# Designing a nanobody against a DUF1659 domain-containing protein

The target is a DUF1659 domain-containing protein from *Philodulcilactobacillus myokoensis*.

Target sequence: MIKRQWNKTNVVYKMAGIKHPNGLKRSFNNVIAEVSDQQLATFGKILETLSDGDKFESATITDNTQVFDVNA

Starting nanobody, numbered sequentially: QVQLVQSGGGLVQAGGSLRLSCAASVRIYSIPLMGWYRQAPGKQRELVADILSDGGTKYADSGKGRFTISRDNAKNTVYLQMNRLKPEDTAVYYCHAFSFSPDGGPAWGQGTQVTVSS

In silico complex, binder last:
């Protein structure tokens, strides 16, 4: 039997602003398996609100999932 | 849906200290933001402190220098240490958490009364 196993999902936000013209990366590791695009955008806005002038540019999702055979 | 259970709080004299606790139903290392808001009677709910899973923190000016937010992944709990409490700190304190879940919205704890007597 072929089984798919989610292990982890990481999200990296790129923020930019006058104080970070080349960008600032903020990493949020080991988040839930099924990240919604709307919540990614919402959290980007939250990060803008908590920062001093940074703007949300992008979020990159990295998903680690294994596929293996569990037959005995 | 993340569930948050608060503990701590109560009555304390001015100048005293309290530690509020907030335990989550999922591992807090997977929650990108947790924190505390408070609401005094007749006032809007206001930020007290946030802690992000990348180590970032944000404090409201009203508690800056007196309040410390921290997280303990082993106990799956976020703490708010409140020192040198003033009567103006009297409020219901709410833990909150953000989630990337499709069902959206921040989760809130049940609220904990903090009363600071003069």
């Amino acid at each position: 039997m072929i089984k798919r196993q989610w292990n982890k999902t990481n999200v990296v936000y790129k923020m930019a602003g006058i104080k970070h013209p080349n960008g600032l990366k903020r990493s949020f590791n080991n988040v839930i398996a099924e990240v919604s695009d709307q919540q990614l955008a919402t959290f980007g806005k939250i990060l803008e609100t908590l920062s001093d002038g940074d703007k949300f540019e992008s979020a990159t999702i990295t998903d680690n999932t294994q596929v293996f055979d569990v037959n005995a | 849906q993340v569930q948050l259970v608060q503990s701590g709080g109560g009555l304390v004299q001015a100048g005293g200290s309290l530690r509020l606790s907030c335990a989550a139903s999922v591992r807090i290392y997977s929650i990108p933001l947790m924190g505390w808001y408070r609401q005094a009677p007749g006032k809007q709910r206001e930020l007290v402190a946030d802690i992000l899973s990348d180590g970032g923190t944000k404090y409201a000016d009203s508690g800056k220098g007196r309040f410390t937010i921290s997280r303990d992944n082993a106990k799956n709990t976020v703490y708010l240490q409140m020192n040198r409490l003033k009567p103006e700190d009297t409020a219901v304190y709410y833990c909150h958490a953000f989630s990337f879940s499709p069902d959206g919205g921040p989760a809130w704890g049940q609220g904990t009364q903090v009363t600071v007597s003069s």

All structures and binding outcomes here are computed, and none has been measured.

## Around the target's Phe28 and Phe43

Step 1, P32T, underperforms the starting design in silico. Like proline, the CDR1 threonine lies against the target's Phe28 and Phe43, but binder Leu33 loses contact with Phe43. Proline's rigid, nonpolar ring may suit this aromatic patch better.

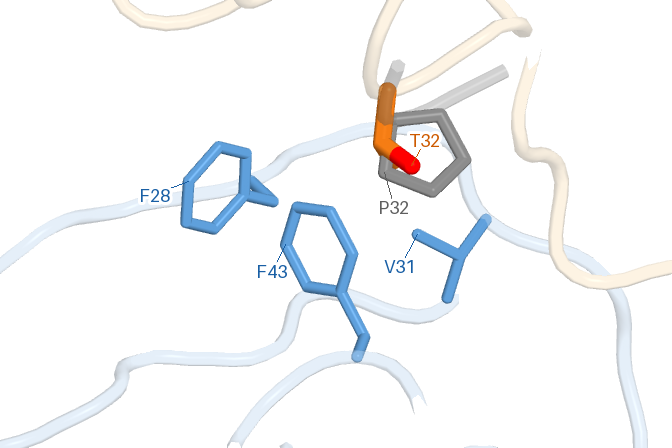
P32T beside target Phe28, Val31 and Phe43, with the old side chain gray, the new one orange and target residues blue. In every panel, a dashed line is a polar contact in that particular model; the text counts only contacts that most of the models share.

Step 2, S53L/F100W/S101N, is expected to reduce affinity. In CDR3, binder Phe100 fills a largely hydrophobic pocket formed by the target's Tyr13, Val31, Ile32, Val35, Gln39, Leu40 and Phe43. Tryptophan loses Tyr13 and a backbone hydrogen bond to target Ser36, though it gains one to Gln39. The other new residues only graze the target. The larger ring may fit poorly, but its effect is not isolated.

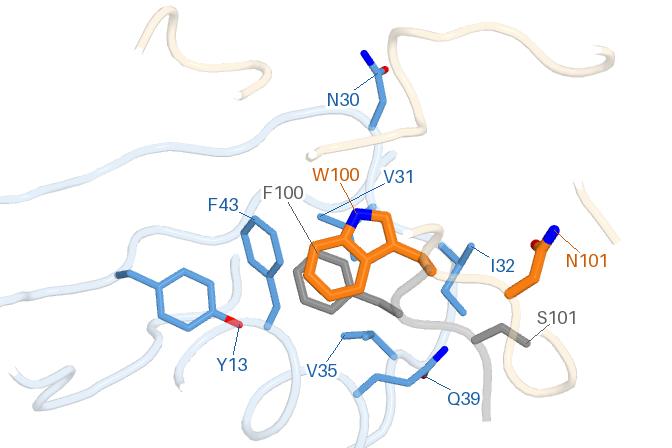
F100W and S101N near target Tyr13, Val31, Val35, Gln39 and Phe43.

Step 3, D54T, also underperforms in silico. The CDR2 threonine keeps contact with target Phe28 but cannot form aspartate's salt bridge to target Arg26, suggesting that the negative charge matters.

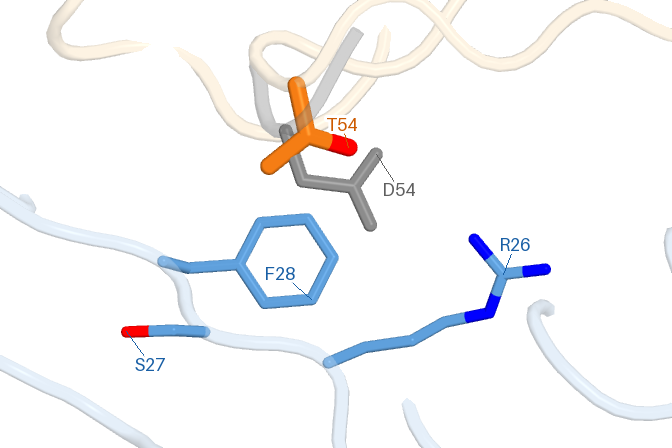
D54T beside target Arg26, Ser27 and Phe28.

## CDR3 and the target helix

Step 4, S99G, is expected to reduce affinity. Binder Ser99 hydrogen-bonds to target Gln39 through its backbone, while the variant cannot be placed reliably. Glycine has the same backbone groups, so added flexibility is a plausible cause.

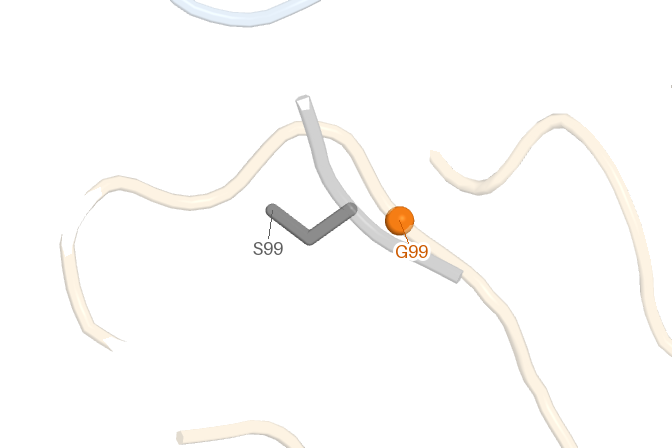
S99G, with no target residue near enough to be drawn.

In step 5, F98W/F100N/G104N underperforms by a wide margin in silico. Binder Phe98 normally rests on the target helix at Gln39, Thr42, Phe43 and Ile46, and Gly104 skims Gln39. The variant's placement is uncertain, but enlarging one phenylalanine while making the other polar could disrupt the hydrophobic core.

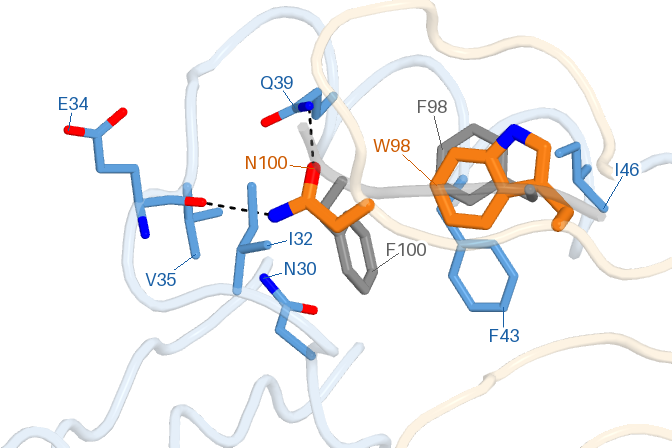
F100N and F98W near target Val35, Gln39, Phe43 and Ile46.

## CDR1 and its neighbouring loops

For step 6, Y29F/S53D/K58H, the expectation is reduced affinity. In the current lead, still the starting design, Tyr29 meets target Asn30, Ser53 brushes target Phe28, and Lys58 leans on target Leu50. With no dependable model of the new complex, contacts cannot explain the decline.

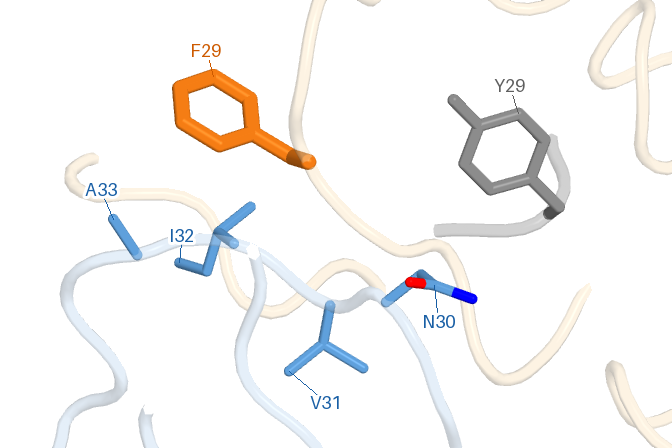
Y29F, laid onto the earlier design's pose, near target Asn30, Val31, Ile32 and Ala33.

Step 7, P32L/L52N/F98Y, underperforms in silico. All three original residues touch target Phe43, and binder Leu52 also reaches target Phe28 and Leu50. The variant's position is unresolved, though a polar asparagine seems ill suited to this greasy surface.

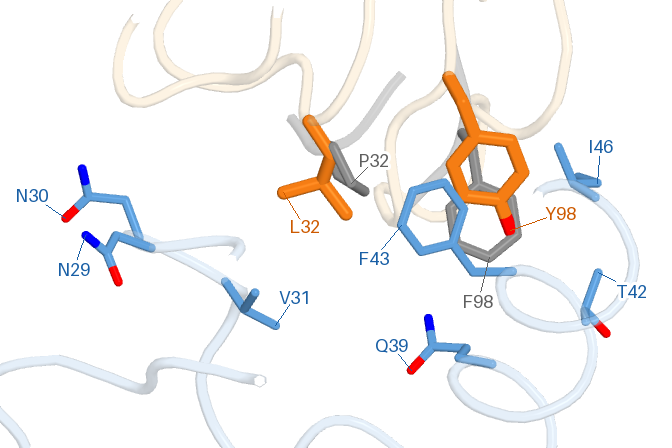
F98Y and P32L near target Val31, Gln39, Thr42, Phe43 and Ile46.

Step 8, S30T/L33M/P102R, is expected to enhance affinity and becomes the current lead. Binder Thr30 sits more closely against target Asn30 than serine did. The longer, flexible Met33 keeps target Phe43 and adds Ile46, while Arg102 largely gives up proline's contact with target Ser36. Broader coverage of the helix may help, but no mutation can be credited alone.

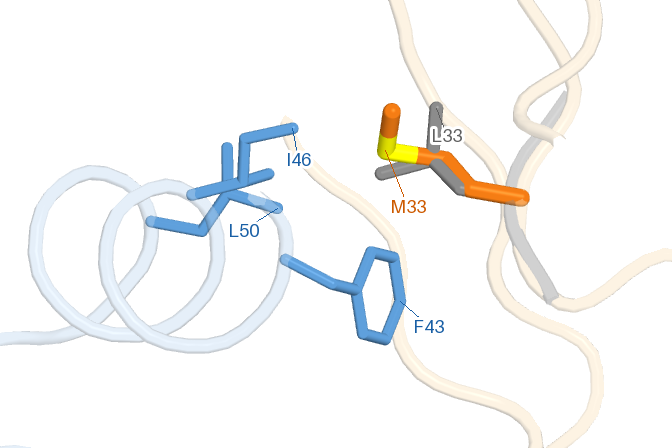
L33M beside target Phe43, Ile46 and Leu50.

## The surface around the target's Gln39

Step 9, S101G, outperforms the current lead in silico and is carried forward. Serine only skirted the target, whereas glycine's backbone hydrogen-bonds to target Gln39, replacing the bond from binder Ser99. Binder Val26 gains target Ile32, although binder Thr30 and Phe100 lose their close contacts with target Asn30 and Tyr13, respectively. Removing the side chain probably lets CDR3 settle differently against the helix.

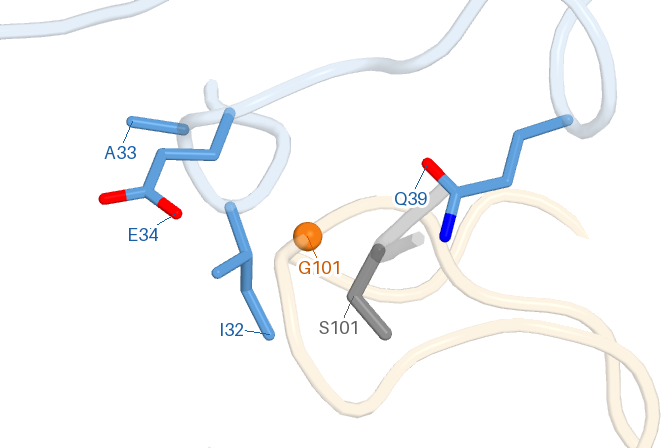
S101G near target Ile32, Ala33, Glu34 and Gln39.

Step 10, G56F/T57I/F100L, leaves predicted affinity about the same, so the current lead stands. Binder Phe56 rests on target Arg26, which glycine hardly reached, and position 57 still makes no stable contact. Binder Leu100 stays in the pocket, trading target Leu40 and Phe43 for Val11. Either the smaller hydrophobic residue suffices or gains elsewhere offset it.

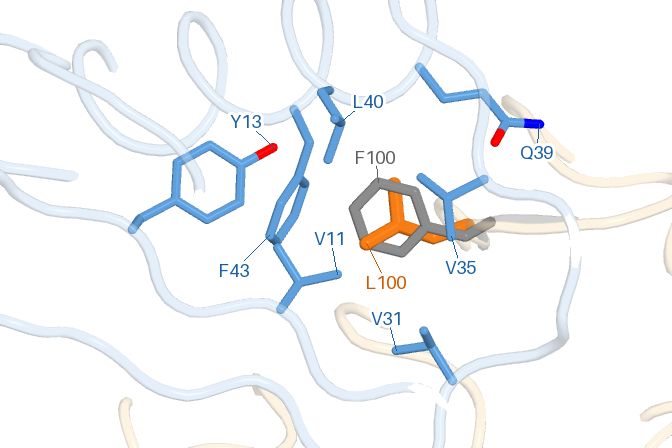
F100L among target Val11, Tyr13, Val31, Val35, Leu40 and Phe43.

Step 11, V26I/F98Y/F100L, performs much like the current lead in silico and is not kept. Binder Ile26 draws away from target Ile32. Tyr98 holds the target's Thr42, Phe43 and Ile46 but loses Gln39, and Leu100 loses target Leu40. Tyrosine's tolerance here hints that the other mutations drove the decline in step 7.

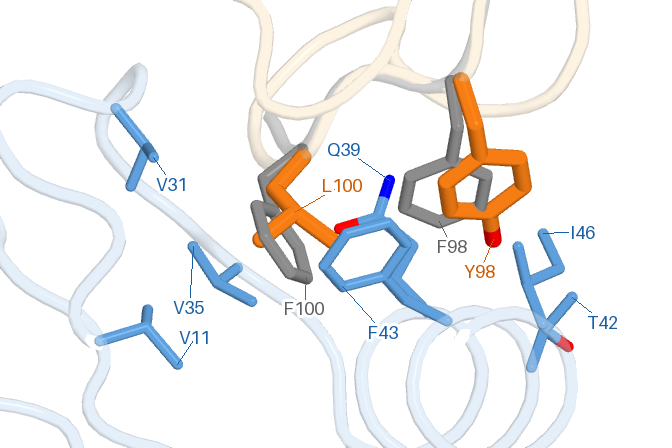
F100L and F98Y near target Val31, Val35, Gln39, Thr42, Phe43 and Ile46.

## CDR2 and the target's Leu50

Step 12, Y29H/L52F/F98V, is expected to reduce affinity sharply. The replaced residues covered target Asn30, the Phe28 and Leu50 patch, and the helix, respectively. No reliable arrangement emerges. Phenylalanine might crowd binder position 52, and valine might be too short at 98.

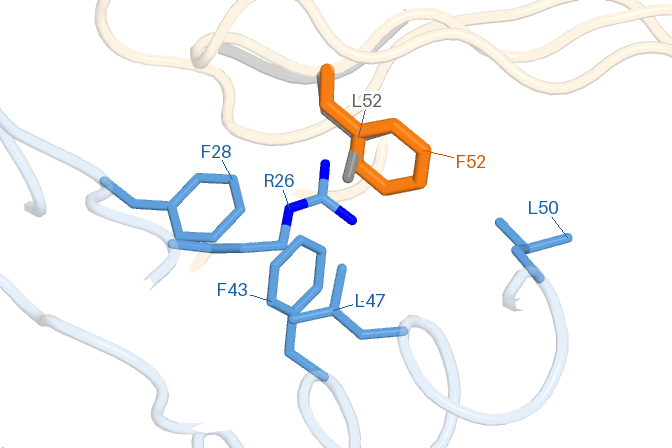
L52F near target Arg26, Phe28, Phe43, Leu47 and Leu50.

With step 13, D50N/F98E/R102N, the design underperforms heavily in silico and again has no clear placement. Binder Asp50 had touched target Leu50, and Arg102 had grazed target Ala33 and Glu34. The likeliest culprit is Glu98, which would press a charge against the target's nonpolar Phe43 and Ile46.

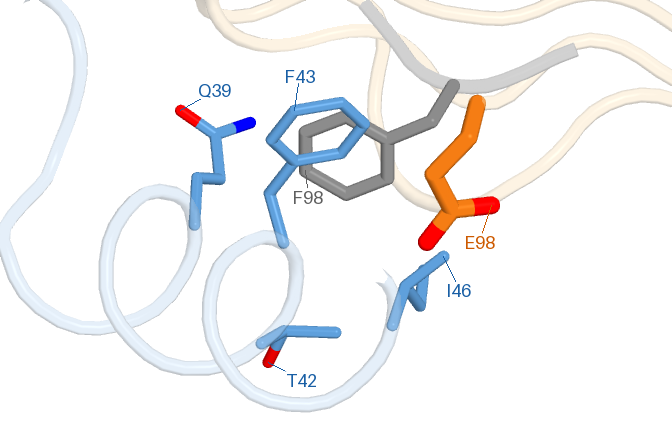
F98E beside target Gln39, Thr42, Phe43 and Ile46.

Step 14, D50V/G56F/S99A, outperforms the current lead in silico and replaces it. Valine takes over aspartate's contact with target Leu50, and binder Phe56 now joins it there instead of lying by target Arg26. Ala99, like serine, only brushes target Gln39. Binder Lys58 and Arg102 gain hydrogen bonds to the backbones of target Leu50 and Ala33, respectively, and binder Phe100 regains target Tyr13. A more hydrophobic surround for Leu50 may contribute, though the mutations act as a set.

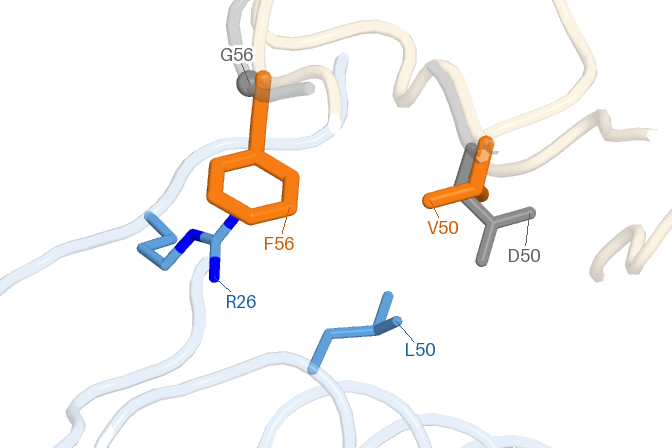
G56F and D50V near target Arg26 and Leu50.

Step 15, V50D/T57I/F100L, brings little change in predicted affinity and is set aside. The restored aspartate scarcely reaches target Leu50, binder Lys58 loses its hydrogen bond, and Ile57 stays off the interface. Binder Leu100 gives up target Tyr13 and Leu40. These losses do not explain the even result, which cautions against crediting Val50 alone for step 14.

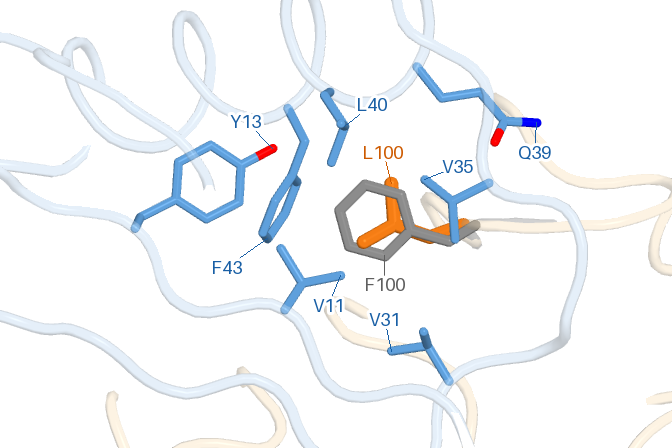
F100L among target Val11, Tyr13, Val31, Val35, Leu40 and Phe43.

Step 16, T30R/L52I/G101P, is expected to reduce affinity greatly. Binder Arg30 gains a hydrogen bond to the backbone of target Asn30 and rests on target Ile32, while Ile52 adds target Phe43. However, Pro101 loses glycine's bond to target Gln39, and binder Arg102 loses its bond to target Ala33. Proline, rigid and lacking an amide hydrogen, may distort CDR3 enough to outweigh the gains.

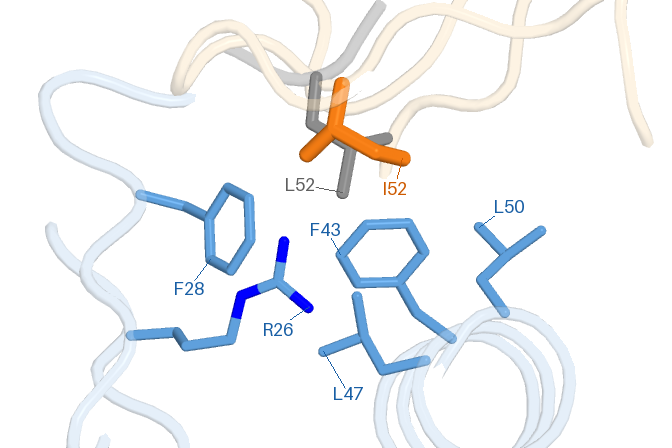
L52I near target Arg26, Phe28, Phe43, Leu47 and Leu50.

## The interface as a whole

The best design comes from step 14 and carries S30T/L33M/D50V/G56F/S99A/S101G/P102R. It far outperforms the start in silico, with a confidently modelled interface.

Final sequence: QVQLVQSGGGLVQAGGSLRLSCAASVRIYTIPMMGWYRQAPGKQRELVAVILSDGFTKYADSGKGRFTISRDNAKNTVYLQMNRLKPEDTAVYYCHAFAFGRDGGPAWGQGTQVTVSS

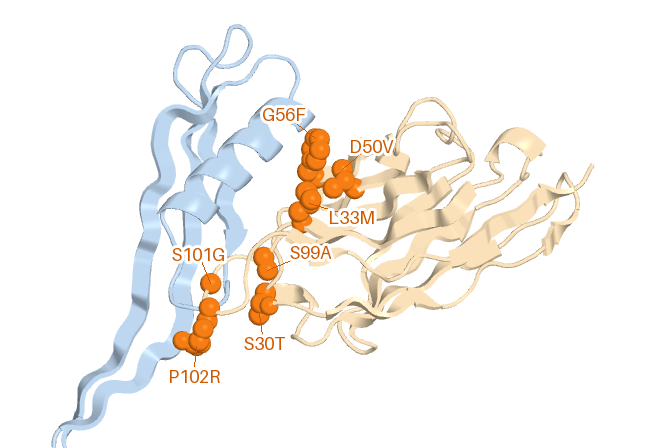
The final complex, with the target pale blue, the binder pale orange and side chains that differ from the start as orange spheres.

The predictions favor a hydrophobic centre built on CDR3. Binder position 98 suits an aromatic ring, phenylalanine or tyrosine, against the target's Thr42, Phe43 and Ile46. Position 100 suits phenylalanine or leucine in the pocket around target Val31 and Val35. Binder Pro32, Met33, Val50, Leu52 and Phe56 extend the nonpolar cover across the target's Phe28, Phe43, Ile46 and Leu50.

At the rim, the models favor binder Asp54 opposite target Arg26 and glycine at 101, bonding to target Gln39. In the final model, binder Arg102 also forms a salt bridge with target Glu34, and binder Lys58 bonds to the backbone of target Leu50.

Single mutations argue against threonine at binder positions 32 and 54 and glycine at 99. Combined mutations argue, less directly, against tryptophan or small polar and charged residues at 98 and 100, replacing Leu52, and proline at 101.